# Side-chain swaps in a minibinder against a pyridoxamine 5'-phosphate oxidase family protein

The target was a pyridoxamine 5'-phosphate oxidase family protein from Chloroflexota.

Target sequence: MDSKTEQRLQTERNIWLATNRADGRPHLVPVWFVWWNGRFYLGIQSGSVKAQNLARNPKVSLALEDGVRVVICEGTAVSLPSPISPELNQIFQTKYNWNFATDNEYDLLIQITPDKWLTWTGGDAEGNGGE

Starting binder sequence: SSEAYRRALDEAQRRGVERARRMARSTAEQLGVSEEDLAEIQREASRSARRAVAEIRRNSEPDPLDVGDIAHLQYMDVFFRLAGEVLARR

Modelled complex:
Amino acid sequence: MDSKTEQRLQTERNIWLATNRADGRPHLVPVWFVWWNGRFYLGIQSGSVKAQNLARNPKVSLALEDGVRVVICEGTAVSLPSPISPELNQIFQTKYNWNFATDNEYDLLIQITPDKWLTWTGGDAEGNGGE
Amino acid sequence: SSEAYRRALDEAQRRGVERARRMARSTAEQLGVSEEDLAEIQREASRSARRAVAEIRRNSEPDPLDVGDIAHLQYMDVFFRLAGEVLARR
């Protein structure tokens, strides 16, 4: 992974999360995320559609917002047990001013391990032949 | 029922906006944003979140907790942008 992609994963606030409904229809919503130690971490509500989808099928796709400088990741989700590690919680605190450990609504911590990346990092809006 | 669904959407929106408002206040205190600036920023963030939710509800049948997430995310995106602008002028 190049350094620009890494920087975007550390600084961009929103990522699109695609999960699988029971009937095969996709579910696609933006979420907050942390990129840490080669994995994504999400804090979600355990009653949400995305949480139910992940419990049935852990396969996901993630995409950052920019359709010209594209970062897409296919991954596999697992739920992590409480309590959240203090180190990870500090990263949520630093990025979002969000203390996940004390949150009563966003009570489910999801770790997503990347399986495959699809990225376009050098072909921005100036085109393919750009200098 | 239709009525229960509408109540779930209303409640999710209310919780999402209220949660974002509290987080924005805490963040503004840490960043040194004045009460006057914060009040204006929060009015804009609230309007933006309400518009986004209204559009989603008109154009789709959204899941209630997704509505709460979207309200919260929209509010905080506006908050971070405007707070950053205020701080840059200092």

All structures and binding effects were computed rather than measured, and they may be mistaken.

## Helix 3 and the preceding loop

Swapping Leu73 to Phe in the binder's helix 3 was predicted to be unfavorable for binding. Leucine had rested against the target's Pro30 and Trp32, whereas phenylalanine touched Val31 and Trp32. The rigid ring may have fitted this nonpolar patch less well. The starting design remained the baseline.

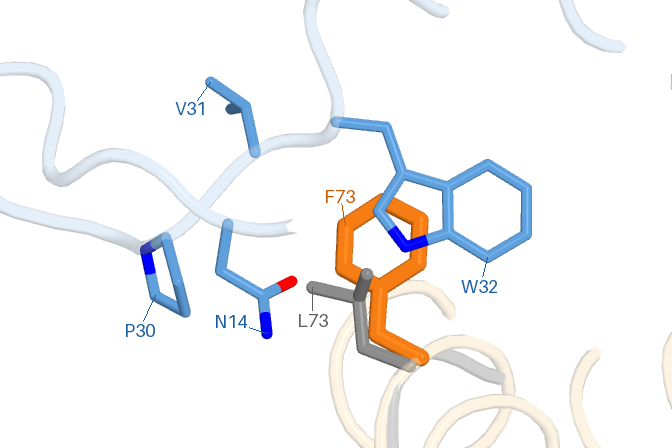
Leu73 to Phe beside target Asn14, Pro30, Val31 and Trp32, with the old side chain in gray, the new one in orange and target residues in blue. The close-ups each come from a single predicted structure, whose polar contacts are dashed; the text counts only contacts that most of the models share.

The Asp63 to Phe mutant, altered in the binder's loop, was predicted to bind far worse. It kept contact with target Val49 but lost a salt bridge to target Arg21, while binder Leu65 and Asp66 parted from target Gln45 and Val29, respectively. A bulky, uncharged ring apparently disturbed the nearby helix as well, and Asp63 was retained.

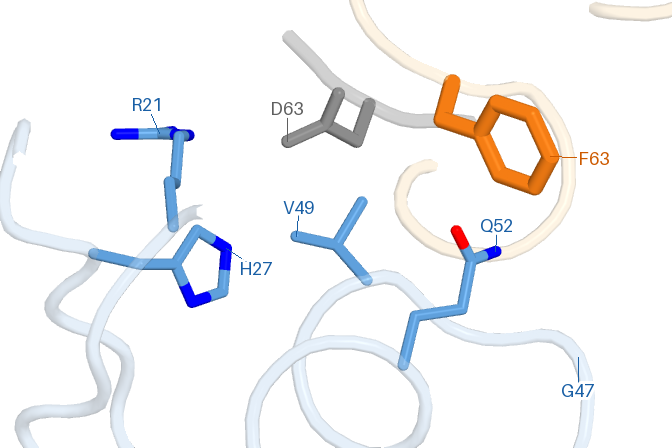
Asp63 to Phe, with target Arg21, His27 and Val49.

Phe80 to Trp in helix 3 was expected to raise affinity. Both rings lay against target Arg13, and the only added contact brought binder Asp77 near the like-charged target Glu65. The broader indole may have covered the arginine more fully. This mutant became the baseline.

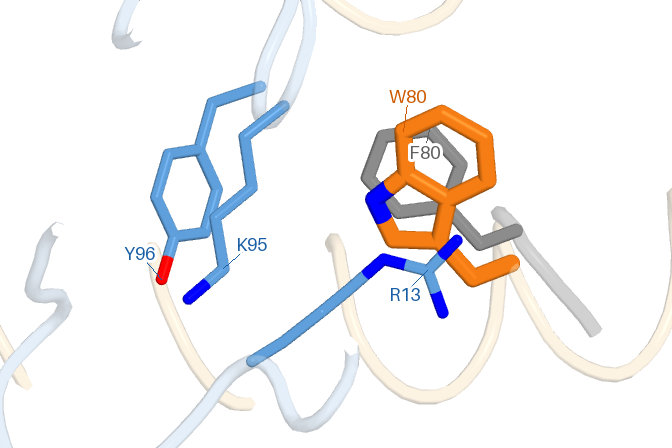
Phe80 to Trp, with target Arg13, Lys95 and Tyr96.

Grafting Gln74 to Arg onto the baseline improved its modelled grip on the target. Neither side chain made a lasting target contact from this helix 3 position. Binder Asp77 no longer sat close to target Glu65, but the contacts offered no clear explanation for the gain. Arg74 was carried forward with Trp80.

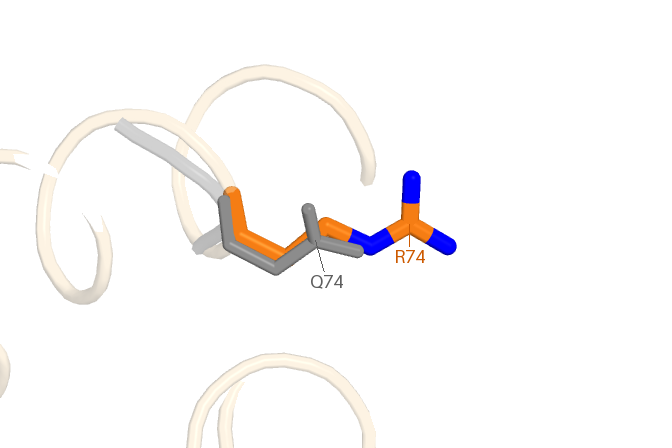
Gln74 to Arg, with no target residue near enough to be drawn.

The computed verdict on Asp69 to Thr in helix 3 was roughly unchanged binding. Threonine kept the hydrogen bond to target Tyr106 but gave up the packing against it and the salt bridge to target Lys50. Binder Leu73 gained contact with target Val31, which may have compensated. The baseline kept Asp69.

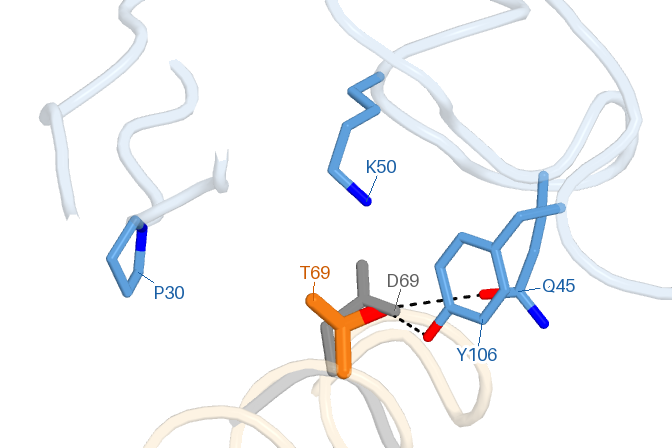
Asp69 to Thr, with target Pro30, Gln45, Lys50 and Tyr106.

Leu73 to Ile was predicted to be favorable. Isoleucine held on to target Pro30 and Trp32 and also reached Val31, suggesting that its branching matched the patch better than leucine's. The gain came even though binder Asp77 was again near target Glu65. Ile73 joined Arg74 and Trp80 in the baseline.

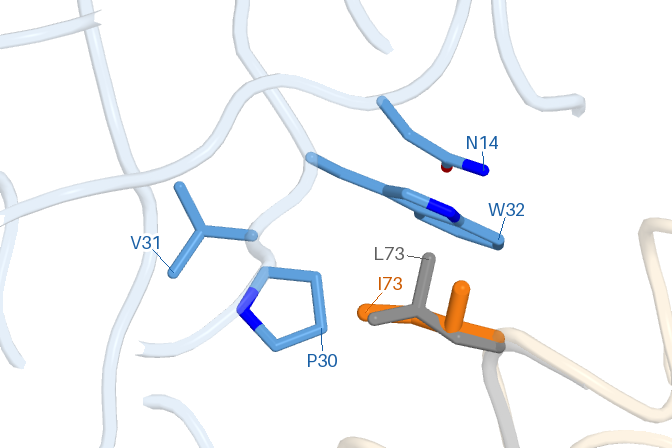
Leu73 to Ile, with target Asn14, Pro30, Val31 and Trp32.

## The salt bridges and the patch around target Trp32

The Arg19 to Pro mutant bound far worse in the prediction. From helix 1, arginine had formed salt bridges with target Asp103 and Glu105 and leaned on Tyr106, whereas proline made no persistent contact. Proline may also have distorted the helix, since it lacks a backbone amide hydrogen. The swap was dropped.

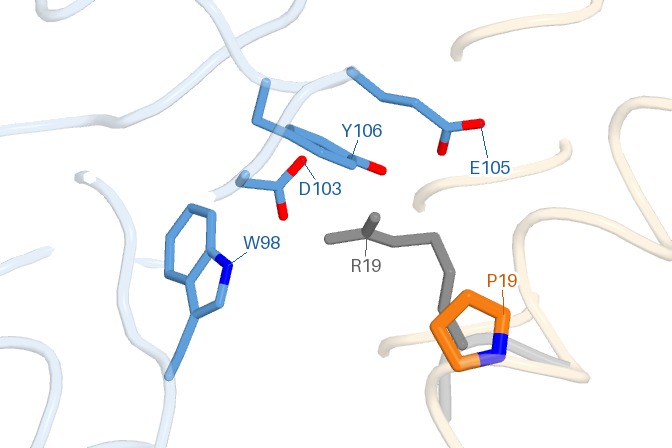
Arg19 to Pro, with target Trp98, Asp103, Glu105 and Tyr106.

Asp66 to Ser in helix 3 was expected to lower affinity sharply. Aspartate had hydrogen-bonded to target His27, touched Val29 and paired with Lys50, while serine only grazed His27 and Val29. The binder also lost Asp63's hydrogen bond to the target's Val49 backbone, along with the contacts of Ile70 and Ile73 with target Pro30 and Val31. The carboxylate seemed to help seat this whole stretch, and it stayed.

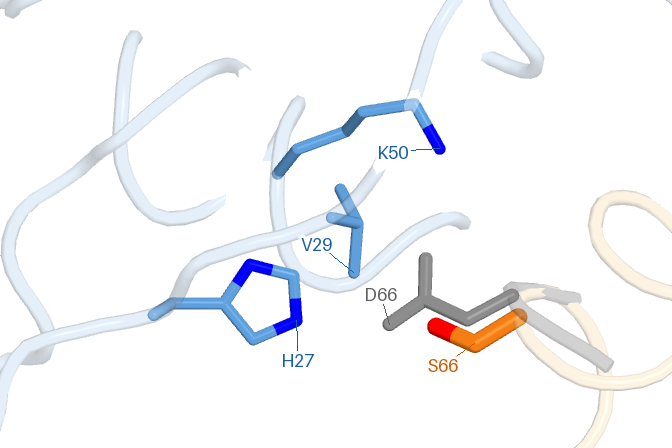
Asp66 to Ser, with target His27, Val29 and Lys50.

Introducing Met76 to Phe into helix 3 loosened the baseline's predicted grip. Both residues met target Trp32, but the surrounding contacts shifted. Gains included a backbone hydrogen bond between binder Met23 and target Asn97, while binder Gln30, Ile70 and Ile73 lost target Asn97, Pro30 and Val31, respectively. Flexible methionine probably fitted beside Trp32 more easily than a rigid ring, and it was kept.

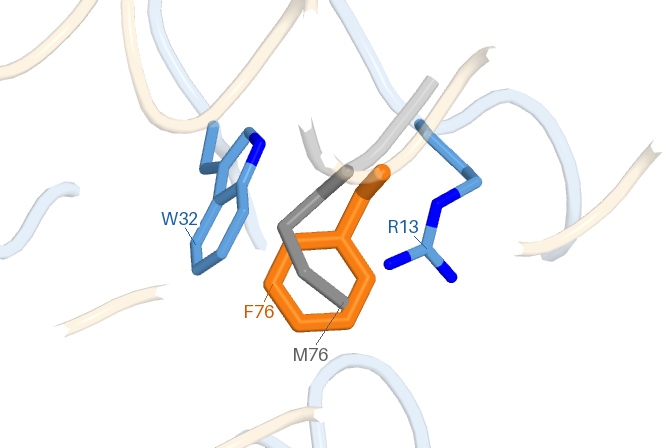
Met76 to Phe, with target Arg13 and Trp32.

For Arg19 to Gln, the computed verdict was greatly reduced binding. A hydrogen bond to target Asp103 replaced arginine's salt bridges and its packing on target Tyr106. Binder Asp63 also lost its bond to the target backbone, and binder Ile70 left target Pro30. Because glutamine suits helices, loss of arginine's charge and reach was the likeliest cause shared with the proline mutant. Arg19 remained.

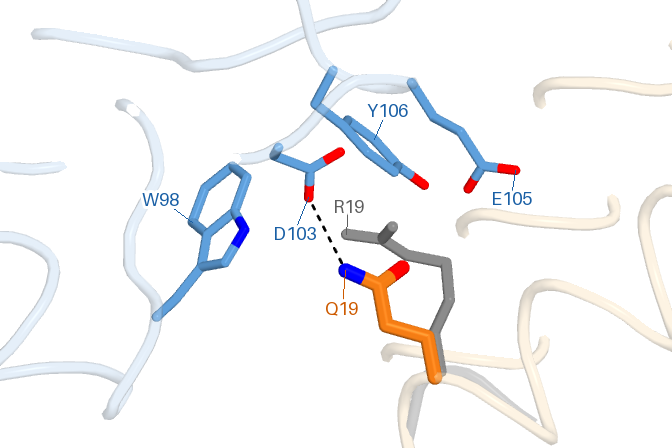
Arg19 to Gln, with target Trp98, Asp103, Glu105 and Tyr106.

Ile73 to Glu was modelled as strongly unfavorable. Glutamate touched only target Trp32, abandoning Pro30 and Val31, and placing a charge against this nonpolar surface was probably costly. Separation of binder Asp77 from target Glu65 did not rescue the mutant, which was set aside.

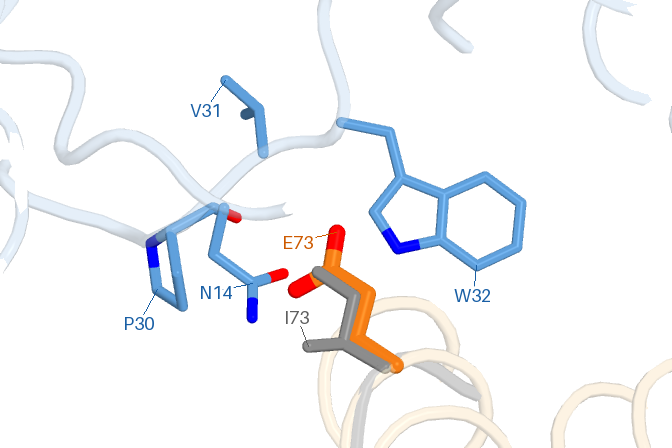
Ile73 to Glu, with target Asn14, Pro30, Val31 and Trp32.

The Ile73 to Val mutant was predicted to bind far more weakly. Although only one carbon smaller, valine merely brushed target Asn14 and Trp32. Binder Asp66 and Ile70 lost their packing on target Val29 and Pro30, and binder Asp63 traded its bond to the Val49 backbone for a salt bridge to target Arg21. Nonpolar character seemed insufficient without the reach to fill the site, and the baseline kept Ile73.

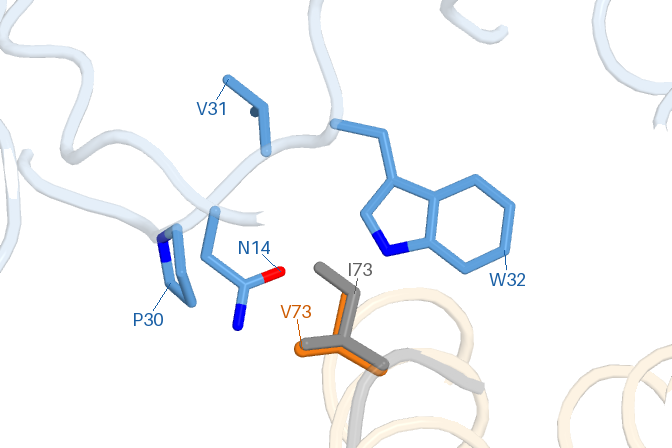
Ile73 to Val, with target Asn14, Pro30, Val31 and Trp32.

## Along the binding face of helix 3

Asp77 to Asn in the binder was expected to lower affinity. Asparagine preserved the hydrogen bond to target Asn14 and removed the like-charge pairing with target Glu65, so the contacts did not explain the loss. Asp77 was retained.

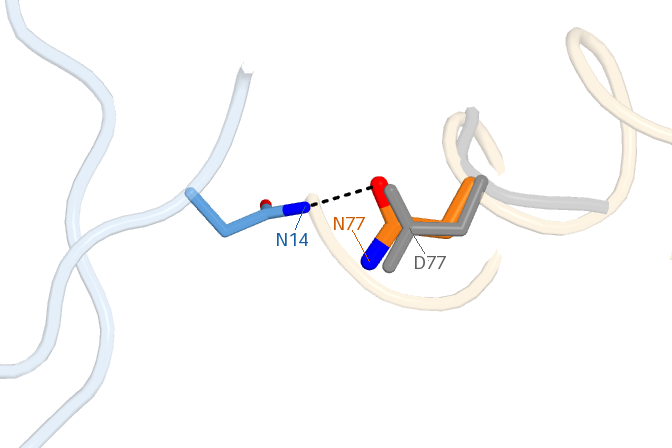
Asp77 to Asn, with target Asn14.

Adding Leu65 to Met to the baseline weakened its modelled hold on the target. Methionine lay against target Gln45, Gly47 and Ser48, just as leucine had. However, binder Asp66 lost target Val29, and binder Asp63 exchanged its bond to the target's Val49 backbone for a salt bridge to Arg21. The longer side chain may have shifted this end of the helix, and the swap was not kept.

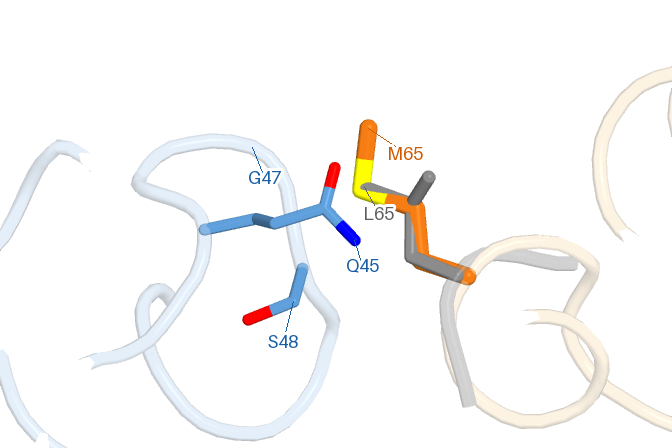
Leu65 to Met, with target Gln45, Gly47 and Ser48.

The predicted verdict on Met76 to Arg was much weaker binding. Methionine had sat against target Trp32, but the mutant could not be placed reliably on the target, so its contacts were unknown. A long, charged side chain may have been hard to accommodate there. Met76 stayed.

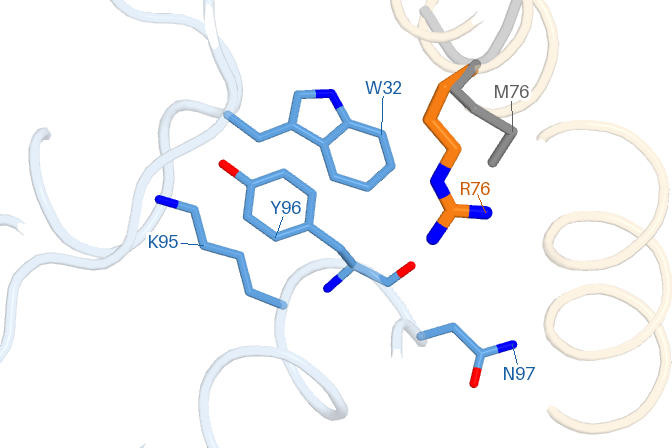
Met76 to Arg, with target Trp32, Lys95, Tyr96 and Asn97.

Asp69 to Glu was computed to be unfavorable. Glutamate kept the salt bridge to target Lys50 and the packing on Tyr106, but lost the hydrogen bond to that tyrosine. Binder Asp63 lost its bond to the target backbone, and binder Asp66 and Ile70 came away from target Val29 and Pro30. Given that threonine was tolerated on an earlier baseline, a short side chain bonding to Tyr106 may have mattered more than charge. The baseline was unchanged.

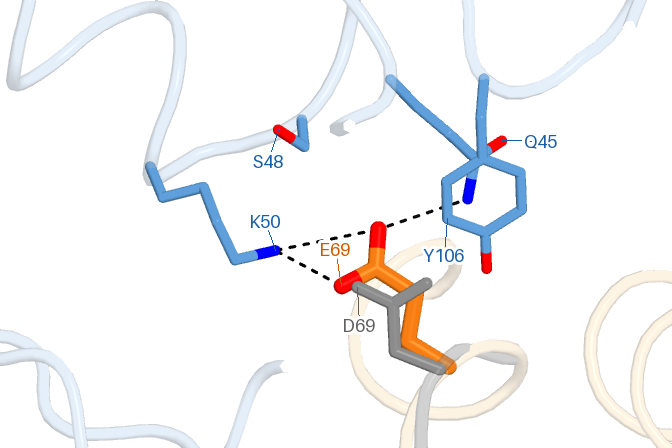
Asp69 to Glu, with target Gln45, Ser48, Lys50 and Tyr106.

## The interface as a whole

The best design combined Leu73 to Ile, Gln74 to Arg and Phe80 to Trp. It was predicted to bind far better than the starting design, and its interface was modelled with confidence.

Final binder sequence: SSEAYRRALDEAQRRGVERARRMARSTAEQLGVSEEDLAEIQREASRSARRAVAEIRRNSEPDPLDVGDIAHIRYMDVFWRLAGEVLARR

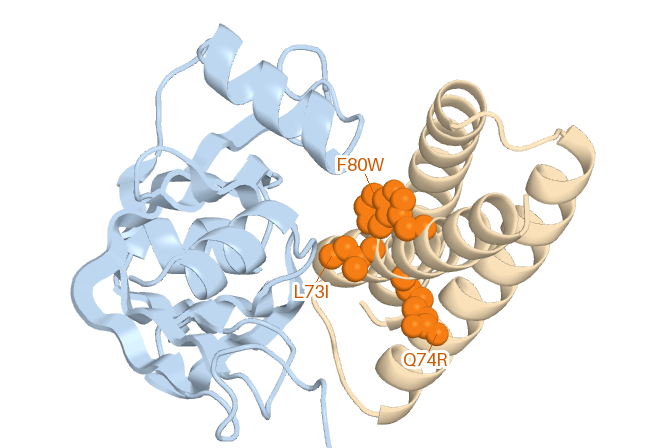
The final complex, with the target in pale blue, the binder in pale orange and the side chains that differ from the start as orange spheres.

The predictions favored a closely fitted nonpolar surface around target Trp32. Binder position 73 did best with isoleucine, which spanned target Pro30, Val31 and Trp32, and position 76 with methionine. Position 80 preferred tryptophan, which in the final model touched target Trp32 and Tyr96 as well as Arg13. Binder Met23, Ile70 and His72 added to this surface but were not varied.

Around that center, the predictions favored complementary charges, with binder Arg19 facing target Asp103 and Glu105, and binder Asp66 facing target Lys50 and His27. They also favored a short hydrogen-bonding residue at binder position 69, aspartate at 63 and 77, leucine at 65 and, for unclear reasons, arginine at 74. In helix 1, binder Arg15 paired with target Glu105, and binder Ser26, Thr27 and Gln30 hydrogen-bonded to target Asn97, though their importance went untested.

The predictions argued against placing a charge at binder position 73 or 76, removing the charge at 19 or 66, and putting phenylalanine at 63, 73 or 76. Even conservative swaps, to valine at 73, methionine at 65, glutamate at 69 or asparagine at 77, reduced predicted binding, so this target appeared to require a close match in side-chain length and shape as well as chemistry.